At the very end of the target's chain sits a leucine, at a site that also takes in the chain's first few residues and several acidic side chains. The target was a bacterial PUA domain-containing protein, and the binder was a nanobody. Every structure and binding effect here was predicted by a model, and none is an experimental finding.

The target's sequence was: MPKKGLAARERWIAFGTKPKGRISVDDGAKEALLNGKSLLSVGITVLEGNFETGDIVSVIDRESSEFARGKAGLSSKQLDKVKGSRYDKEIIHRDNIVIL

The nanobody began as: QVQLVESGGGLVQPGGSLRLSCAASGFTFRLYVMGWFRQDPGKEREFVAALSIIRGITAYADSVKGRFTISRDNAKNTLYLQMNNPKPEDTAVYYCARLRRVRIMLEPGEYNYWGQGTQVTVSS

Predicted complex (target, then binder):
């Protein structure tokens, strides 16, 4: 079946611009995202690229495969300070994640 | 390394039953959409069934709906295809495969790992 049913915002996140960075996540974070949850800082393992809040980033699994894209809620500099640790705000809100 | 190993194939009478298994290793099995495909000599691989991780959705080729059931056991890292009431046209090599991405599970080109296949022959 072809891809269908994506809203215009989701199409823009997935295909409308080149991702500005890559966020690698562990299996727990991948499972959470696949179940419709937001990306939290504790599940992030590697951060690549320079991006600002609002930029589109790739989300990468432990096999180095892009499985999602999302709109970053923090800049790369802010995220570098909190990745892998608890942080009270989601890194990418669930409404801004598209599973590929 | 990712490995998929099918078993359970063989000769079966029309109207009987057969269960295929696919033992998976080298990856976190529960996080991947899995599918079954089949192939006649000289033909392209044909979609049979897939089991999505999103919403627990199953998909079946029209030719097998109501007769075949896909399932998985995440504790055993094993995918199953229960083949009830097989017909001679179900004769084929059956392949287990792992989907590259989640959204397009009917296309063989979207699967990046494949098993070696197991032959199912339905006598006429």
């Amino acid at each position: 079946m072809p891809k269908k049913g994506l809203a215009a915002r989701e199409r823009w996140i997935a295909f409308g611009t080149k991702p500005k960075g890559r966020i690698s996540v562990d299996d727990g974070a991948k499972e959470a995202l696949l179940n419709g949850k937001s990306l939290l800082s504790v599940g992030i393992t590697v951060l690549e690229g320079n991006f600002e809040t609002g930029d589109i980033v790739s989300v990468i699994d432990r096999e180095s495969s892009e499985f999602a894209r999302g709109k970053a809620g923090l800049s790369s500099k802010q995220l570098d300070k909190v990745k892998g640790s608890r942080y009270d705000k989601e890194i990418i809100h669930r409404d801004n994640i598209v599973i590929l | 390394q990712v490995q998929l190993v099918e078993s359970g194939g063989g000769l079966v009478q029309p109207g009987g039953s057969l269960r295929l298994s696919c033992a998976a290793s080298g990856f976190t099995f529960r996080l991947y959409v899995m599918g079954w495909f089949r192939q006649d000599p000289g033909k392209e691989r044909e979609f049979v069934a897939a089991l999505s991780i999103i919403r627990g959705i199953t998909a079946y080729a029209d030719s097998v709906k109501g007769r075949f059931t896909i399932s998985r056991d995440n504790a055993k890292n094993t995918l199953y295809l229960q083949m009830n009431n097989p017909k001679p046209e179900d004769t084929a090599v059956y392949y287990c495969a792992r989907l590259r991405r989640v959204r397009i599970m009917l296309e063989p080109g979207e699967y990046n790992y494949w098993g070696q296949g197991t032959q199912v022959t339905v006598s006429s």

Numbering runs sequentially along each chain, with no antibody scheme. That last leucine, the target's L100, met CDR3 in the starting model. CDR1 faced the target's helical D27, K30 and E31, along with D61 and E63 in a loop, while CDR2 touched the target's L34. A script made each variant from the current lead, initially this starting design.

Once R30Y, R101L and R103W were in the sequence, predicted affinity was far lower. The binder's R30, in CDR1, had formed a salt bridge with the target's E31. In CDR3, R101 and R103 had rested against the target's L100, with R103 also reaching L6. The variant could not be placed reliably, and with three positive charges removed together, no single mutation could be blamed.

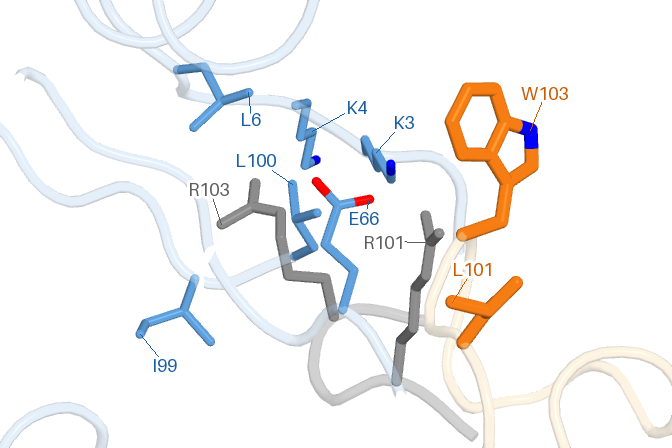
R103W and R101L are overlaid on the earlier pose near the target's L6, E66 and L100, with old side chains gray, new ones orange and target residues blue. Dashes in these pictures mark polar contacts in a single prediction; the text counts only contacts that most of the models share.

As for F27N, predicted binding fell sharply, and no trustworthy arrangement emerged. The binder's F27 had only grazed the target's E63, which hardly explained the loss. An aromatic ring here often supports the fold of CDR1, something a small, polar asparagine may have failed to do.

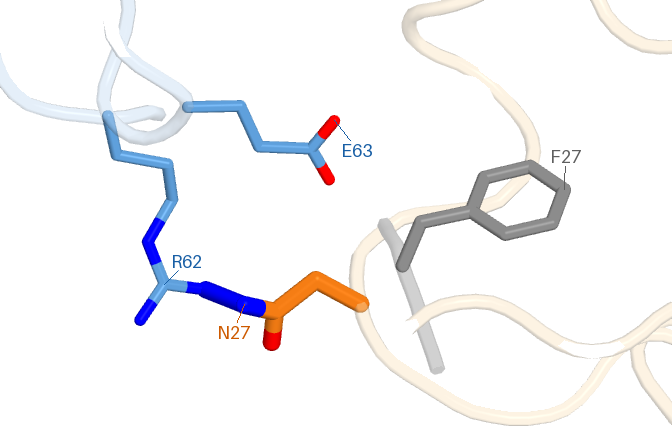
F27N is shown with the target's R62 and E63.

Carrying R98D, the binder formed a predicted interaction far weaker than the current lead's. R98, at the base of CDR3, had made a salt bridge with the target's E63. The new complex was too uncertain to read, but aspartate would have put one negative charge opposite another.

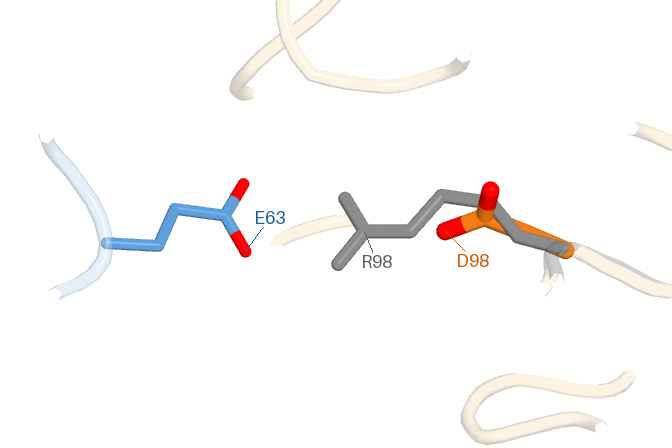
R98D is overlaid on the earlier pose beside the target's E63.

With R30K in the sequence, predicted affinity was about the same, and the lead kept its arginine. Lysine lay against the target's E31 and formed a salt bridge just as arginine had, suggesting that either long, positive side chain would serve.

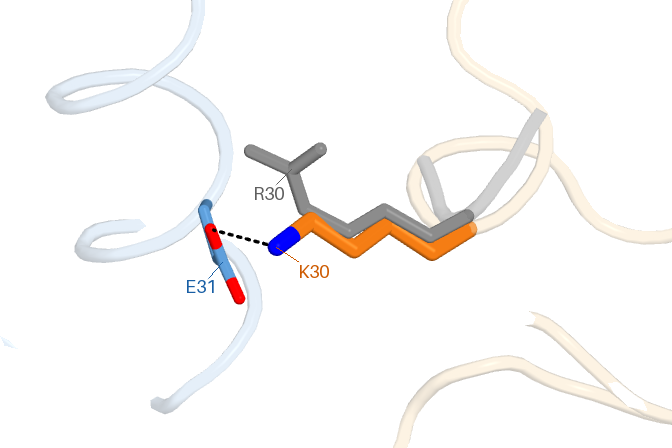
R30K is shown beside the target's E31.

For Y32G, R98N and R101F together, predicted binding dropped steeply, leaving no dependable model of the complex. The binder's Y32, in CDR1, had hydrogen-bonded to the target's K30, D61 and E63, which glycine has no side chain to reach. Asparagine could not replace R98's salt bridge, and R101's contact with the target's L100 was also at stake. The individual effects could not be separated.

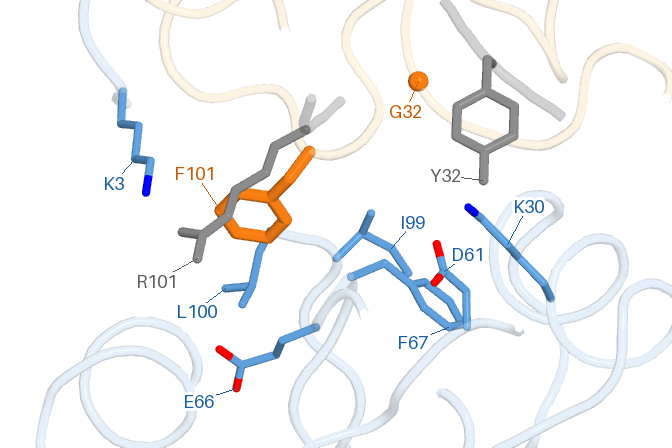
R101F and Y32G are overlaid on the earlier pose with the target's K30, D61, E66 and L100.

Carrying L31Y, R98H and R103M, the binder was predicted to hold the target far more weakly than the current lead did, and its position was unresolved. Its L31 had nestled against the target's D27 and E31, where tyrosine may have been too bulky. Histidine, mostly neutral, was a doubtful partner for the target's E63, and methionine dropped the charge beside L6 and L100. Any of these could have contributed.

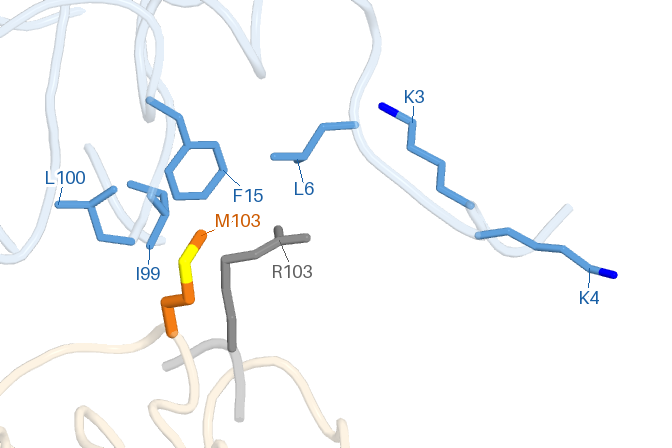
R103M is shown with the target's K3, L6, I99 and L100.

Once R103G alone was in the sequence, predicted affinity was much lower, with no reliable placement on the target. Arginine's long stem had lain against the target's L6 and L100. Glycine offered no such surface, and it may also have loosened CDR3.

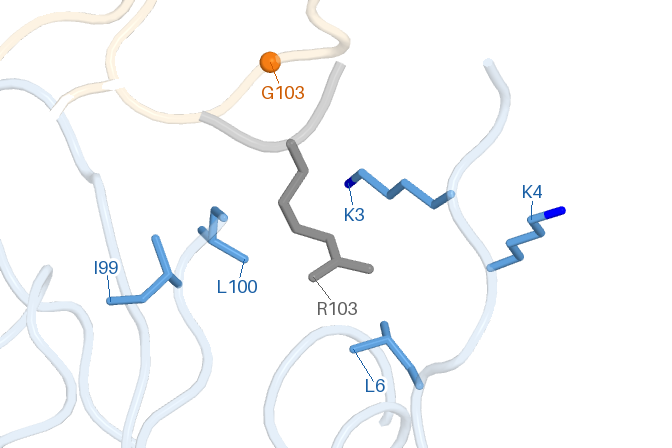
R103G is overlaid on the earlier pose near the target's L6, I99 and L100.

In the case of R98K, V102F and E107M, all in CDR3, predicted binding went far down and the geometry became uncertain. The binder's V102 had touched the target's I99 while hydrogen-bonding to L100, backbone to backbone, and a phenyl ring may have crowded that pairing. Lysine kept the charge facing the target's E63 but shortened the reach, and E107 had made no lasting contact. The cause remained open.

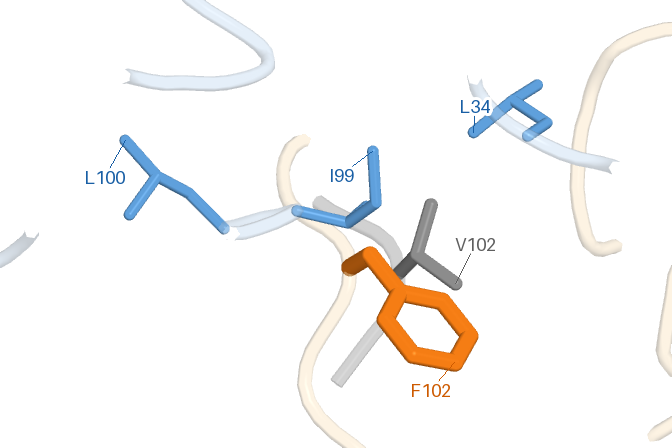
V102F is overlaid on the earlier pose with the target's L34, I99 and L100.

Carrying I54L, G109A and Y113K, the binder formed a stronger predicted interaction than the current lead, and this variant took its place. In CDR2, leucine only brushed the target's L34, as isoleucine had. The two CDR3 positions had no persistent target contact before or after. The contacts did not explain the gain, and no one mutation could claim it.

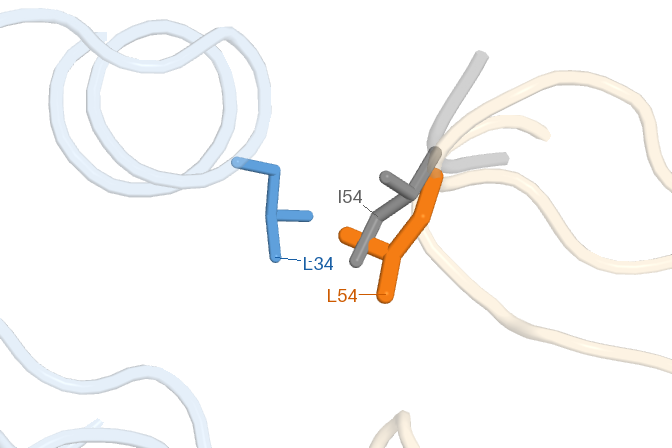
I54L is shown near the target's L34.

With M34L added to the binder, predicted affinity was much higher, and the mutation was carried forward. Neither methionine nor leucine at this CDR1 position made steady contact with the target. The side chain usually points into a nanobody's core, so leucine may have settled the loop from beneath.

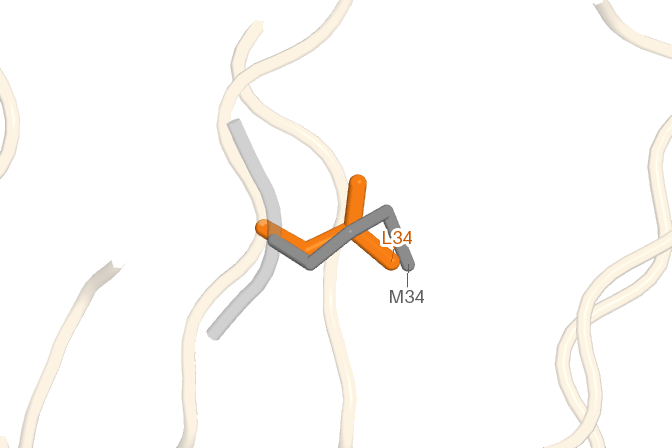
The binder's M34L is shown, with no target residue close enough to draw.

As for R55V, predicted binding went down a long way. In the current lead, this CDR2 arginine had hydrogen-bonded to the backbone of the target's L34. Valine, short and unable to donate that bond, merely skimmed the residue. The binder shifted, losing R101's salt bridge with the target's E66 and R103's side-chain contact with L100, so R55 may have helped position the whole interface.

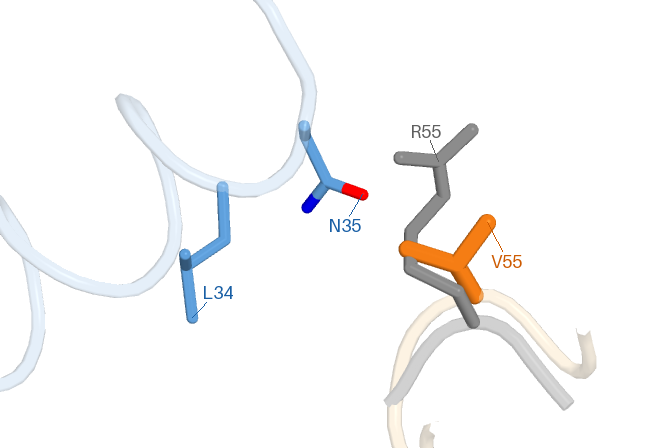
R55V is shown with the target's L34 and N35.

Carrying R101T, the binder formed a predicted interaction that roughly matched the current lead's, and the lead stood. Arginine had paired with the target's E66 and leaned on L100, but had also sat near the like-charged R69. Threonine scarcely reached E66, and R103 lost its backbone bond to L100. Meanwhile the binder's L31 gained a backbone hydrogen bond with the target's K30, and V102 met the target's F67. These gains, with relief from the repulsion, perhaps offset the losses.

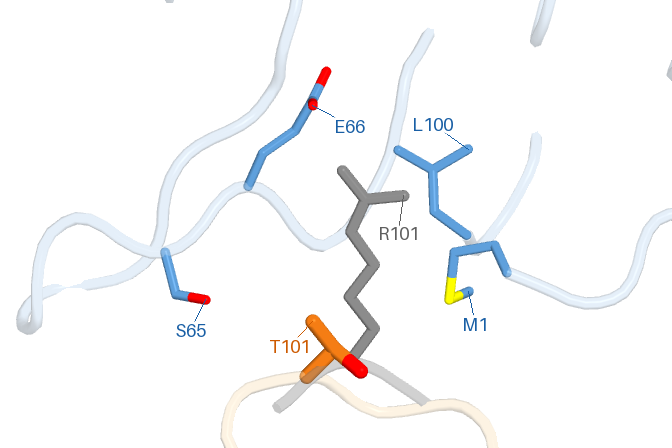
R101T is shown with the target's M1, E66 and L100.

Once I104G was in the sequence, predicted affinity was far lower. This CDR3 isoleucine had touched the target's K3 in the starting design, but had no steady contact in the current lead, and glycine had none either. With no lost contact to explain the result, extra flexibility in the loop was one possible cause.

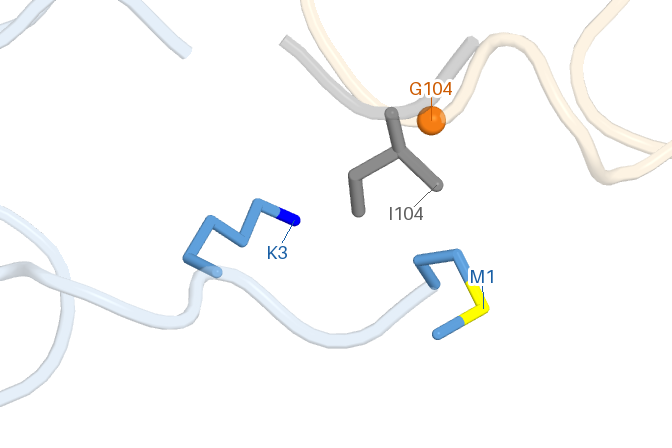
I104G is shown with the target's M1 and K3.

For T28S, predicted binding stayed about where it was, and the lead retained threonine. Serine preserved the hydrogen bond from CDR1 to the target's D27, suggesting that the hydroxyl was the useful part. Elsewhere, R103's side chain came away from the target's L100 at no evident net cost.

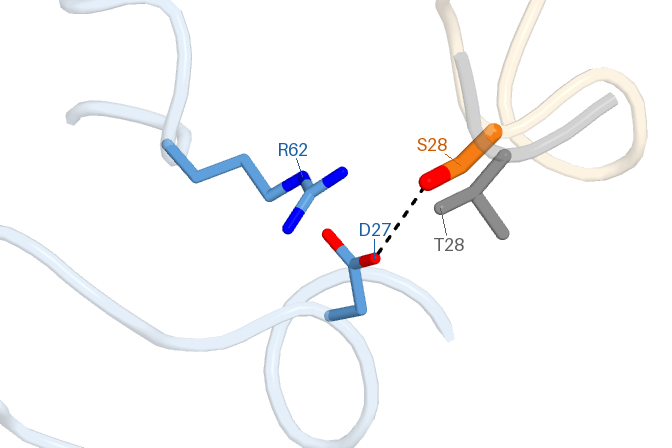
T28S is shown with the target's D27 and R62.

Carrying S52N, the binder formed a stronger predicted interaction than the current lead, and replaced it. Neither serine nor asparagine at this CDR2 position engaged the target consistently, but the nearby L54 now settled against the target's N35. Asparagine may have acted indirectly, by adjusting the loop's shape.

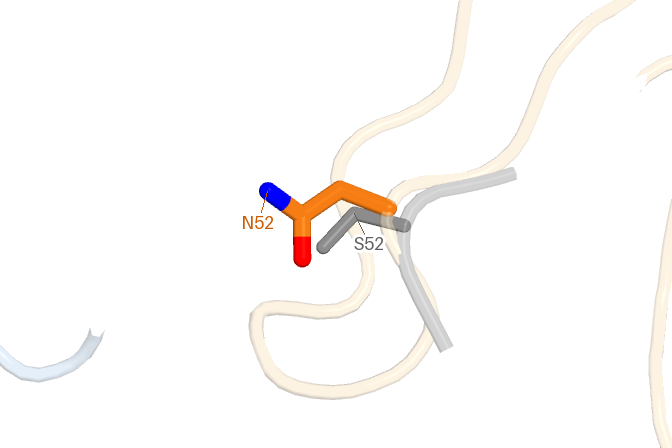
S52N is shown, with no target residue close enough to draw.

With L31F, R55L and R101K in the sequence, predicted affinity was much lower, and the binder found no convincing position. Its L31 had fitted against the target's D27, K30 and E31, perhaps too snugly for a ring. Leucine could not reproduce R55's hydrogen bond to the target's L34, while lysine kept the charge with which R101 had engaged E66. The change at 55 was a plausible suspect, though not isolated here.

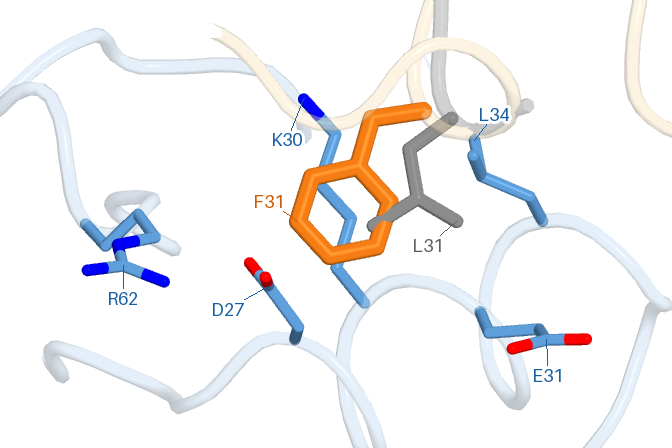
L31F is overlaid on the earlier pose with the target's D27, K30 and E31.

In the case of R30M, predicted binding fell heavily. Methionine still lay against the target's E31 but could form no salt bridge. R101 also lost its bridge to the target's E66, and R103 its contact with L6. Since lysine had been tolerated, the positive charge at position 30 appeared to be what mattered.

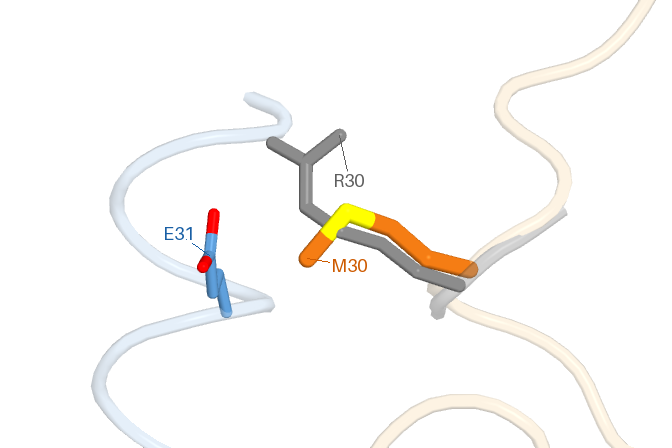
R30M is shown beside the target's E31.

Carrying R55W, the binder formed a predicted interaction far weaker than the current lead's, with no credible model of the complex. Arginine had bonded to the backbone of the target's L34 and rested against N35. Tryptophan can donate a hydrogen bond, but its rigid rings, like the short valine and leucine, probably could not match arginine's flexible reach.

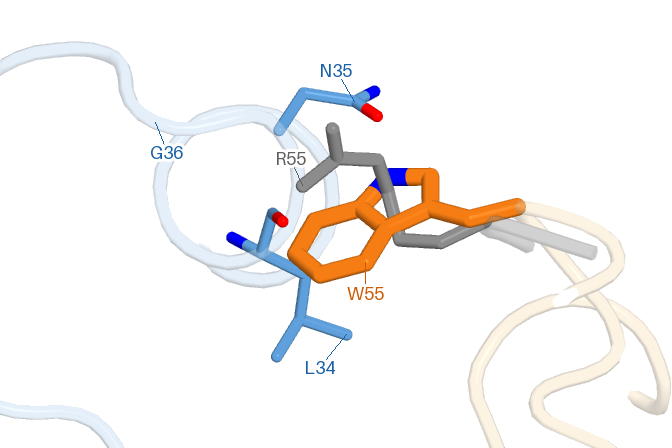
R55W is overlaid on the earlier pose with the target's L34, N35 and G36.

The best design overall was the S52N variant, which also carried M34L, I54L, G109A and Y113K. It was predicted to bind far better than the starting nanobody, with a confidently modelled interface.

Its sequence was: QVQLVESGGGLVQPGGSLRLSCAASGFTFRLYVLGWFRQDPGKEREFVAALNILRGITAYADSVKGRFTISRDNAKNTLYLQMNNPKPEDTAVYYCARLRRVRIMLEPAEYNKWGQGTQVTVSS

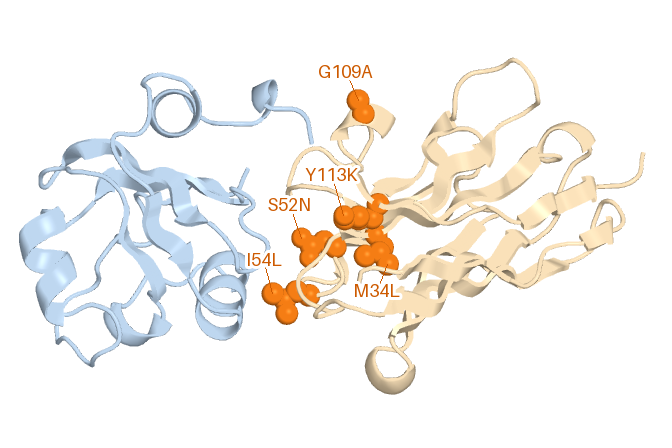
The whole final complex is shown with the target pale blue, the binder pale orange and the side chains that differ from the start as orange spheres.

So what did this target want? The predictions favored a positive charge at binder position 30, arginine or lysine, for the target's E31, and arginine at 98 for E63, which the binder's Y32 also hydrogen-bonded. They favored a small hydroxyl side chain at 28 for the target's D27, and arginine at 55 to reach the backbone of its L34. The binder's L31 and L54 lay along that helical face. In CDR3, V102 and R103 paired with the backbone of the target's L100, with R103's long side chain covering L6, I99 and L100. Position 101 was more forgiving, accepting threonine.

The predictions disfavored losing the charge at 30, reversing it at 98, replacing R55 with hydrophobic residues, swapping F27 for asparagine, and placing glycine at 103 or 104. Aromatic rings at 31 and 102 fared badly too, though only in combination with other mutations. The predicted gains all came at positions that had barely contacted the target, if at all, which argued for keeping the main contacts and making modest changes around them, such as leucine at binder position 34 and asparagine at 52.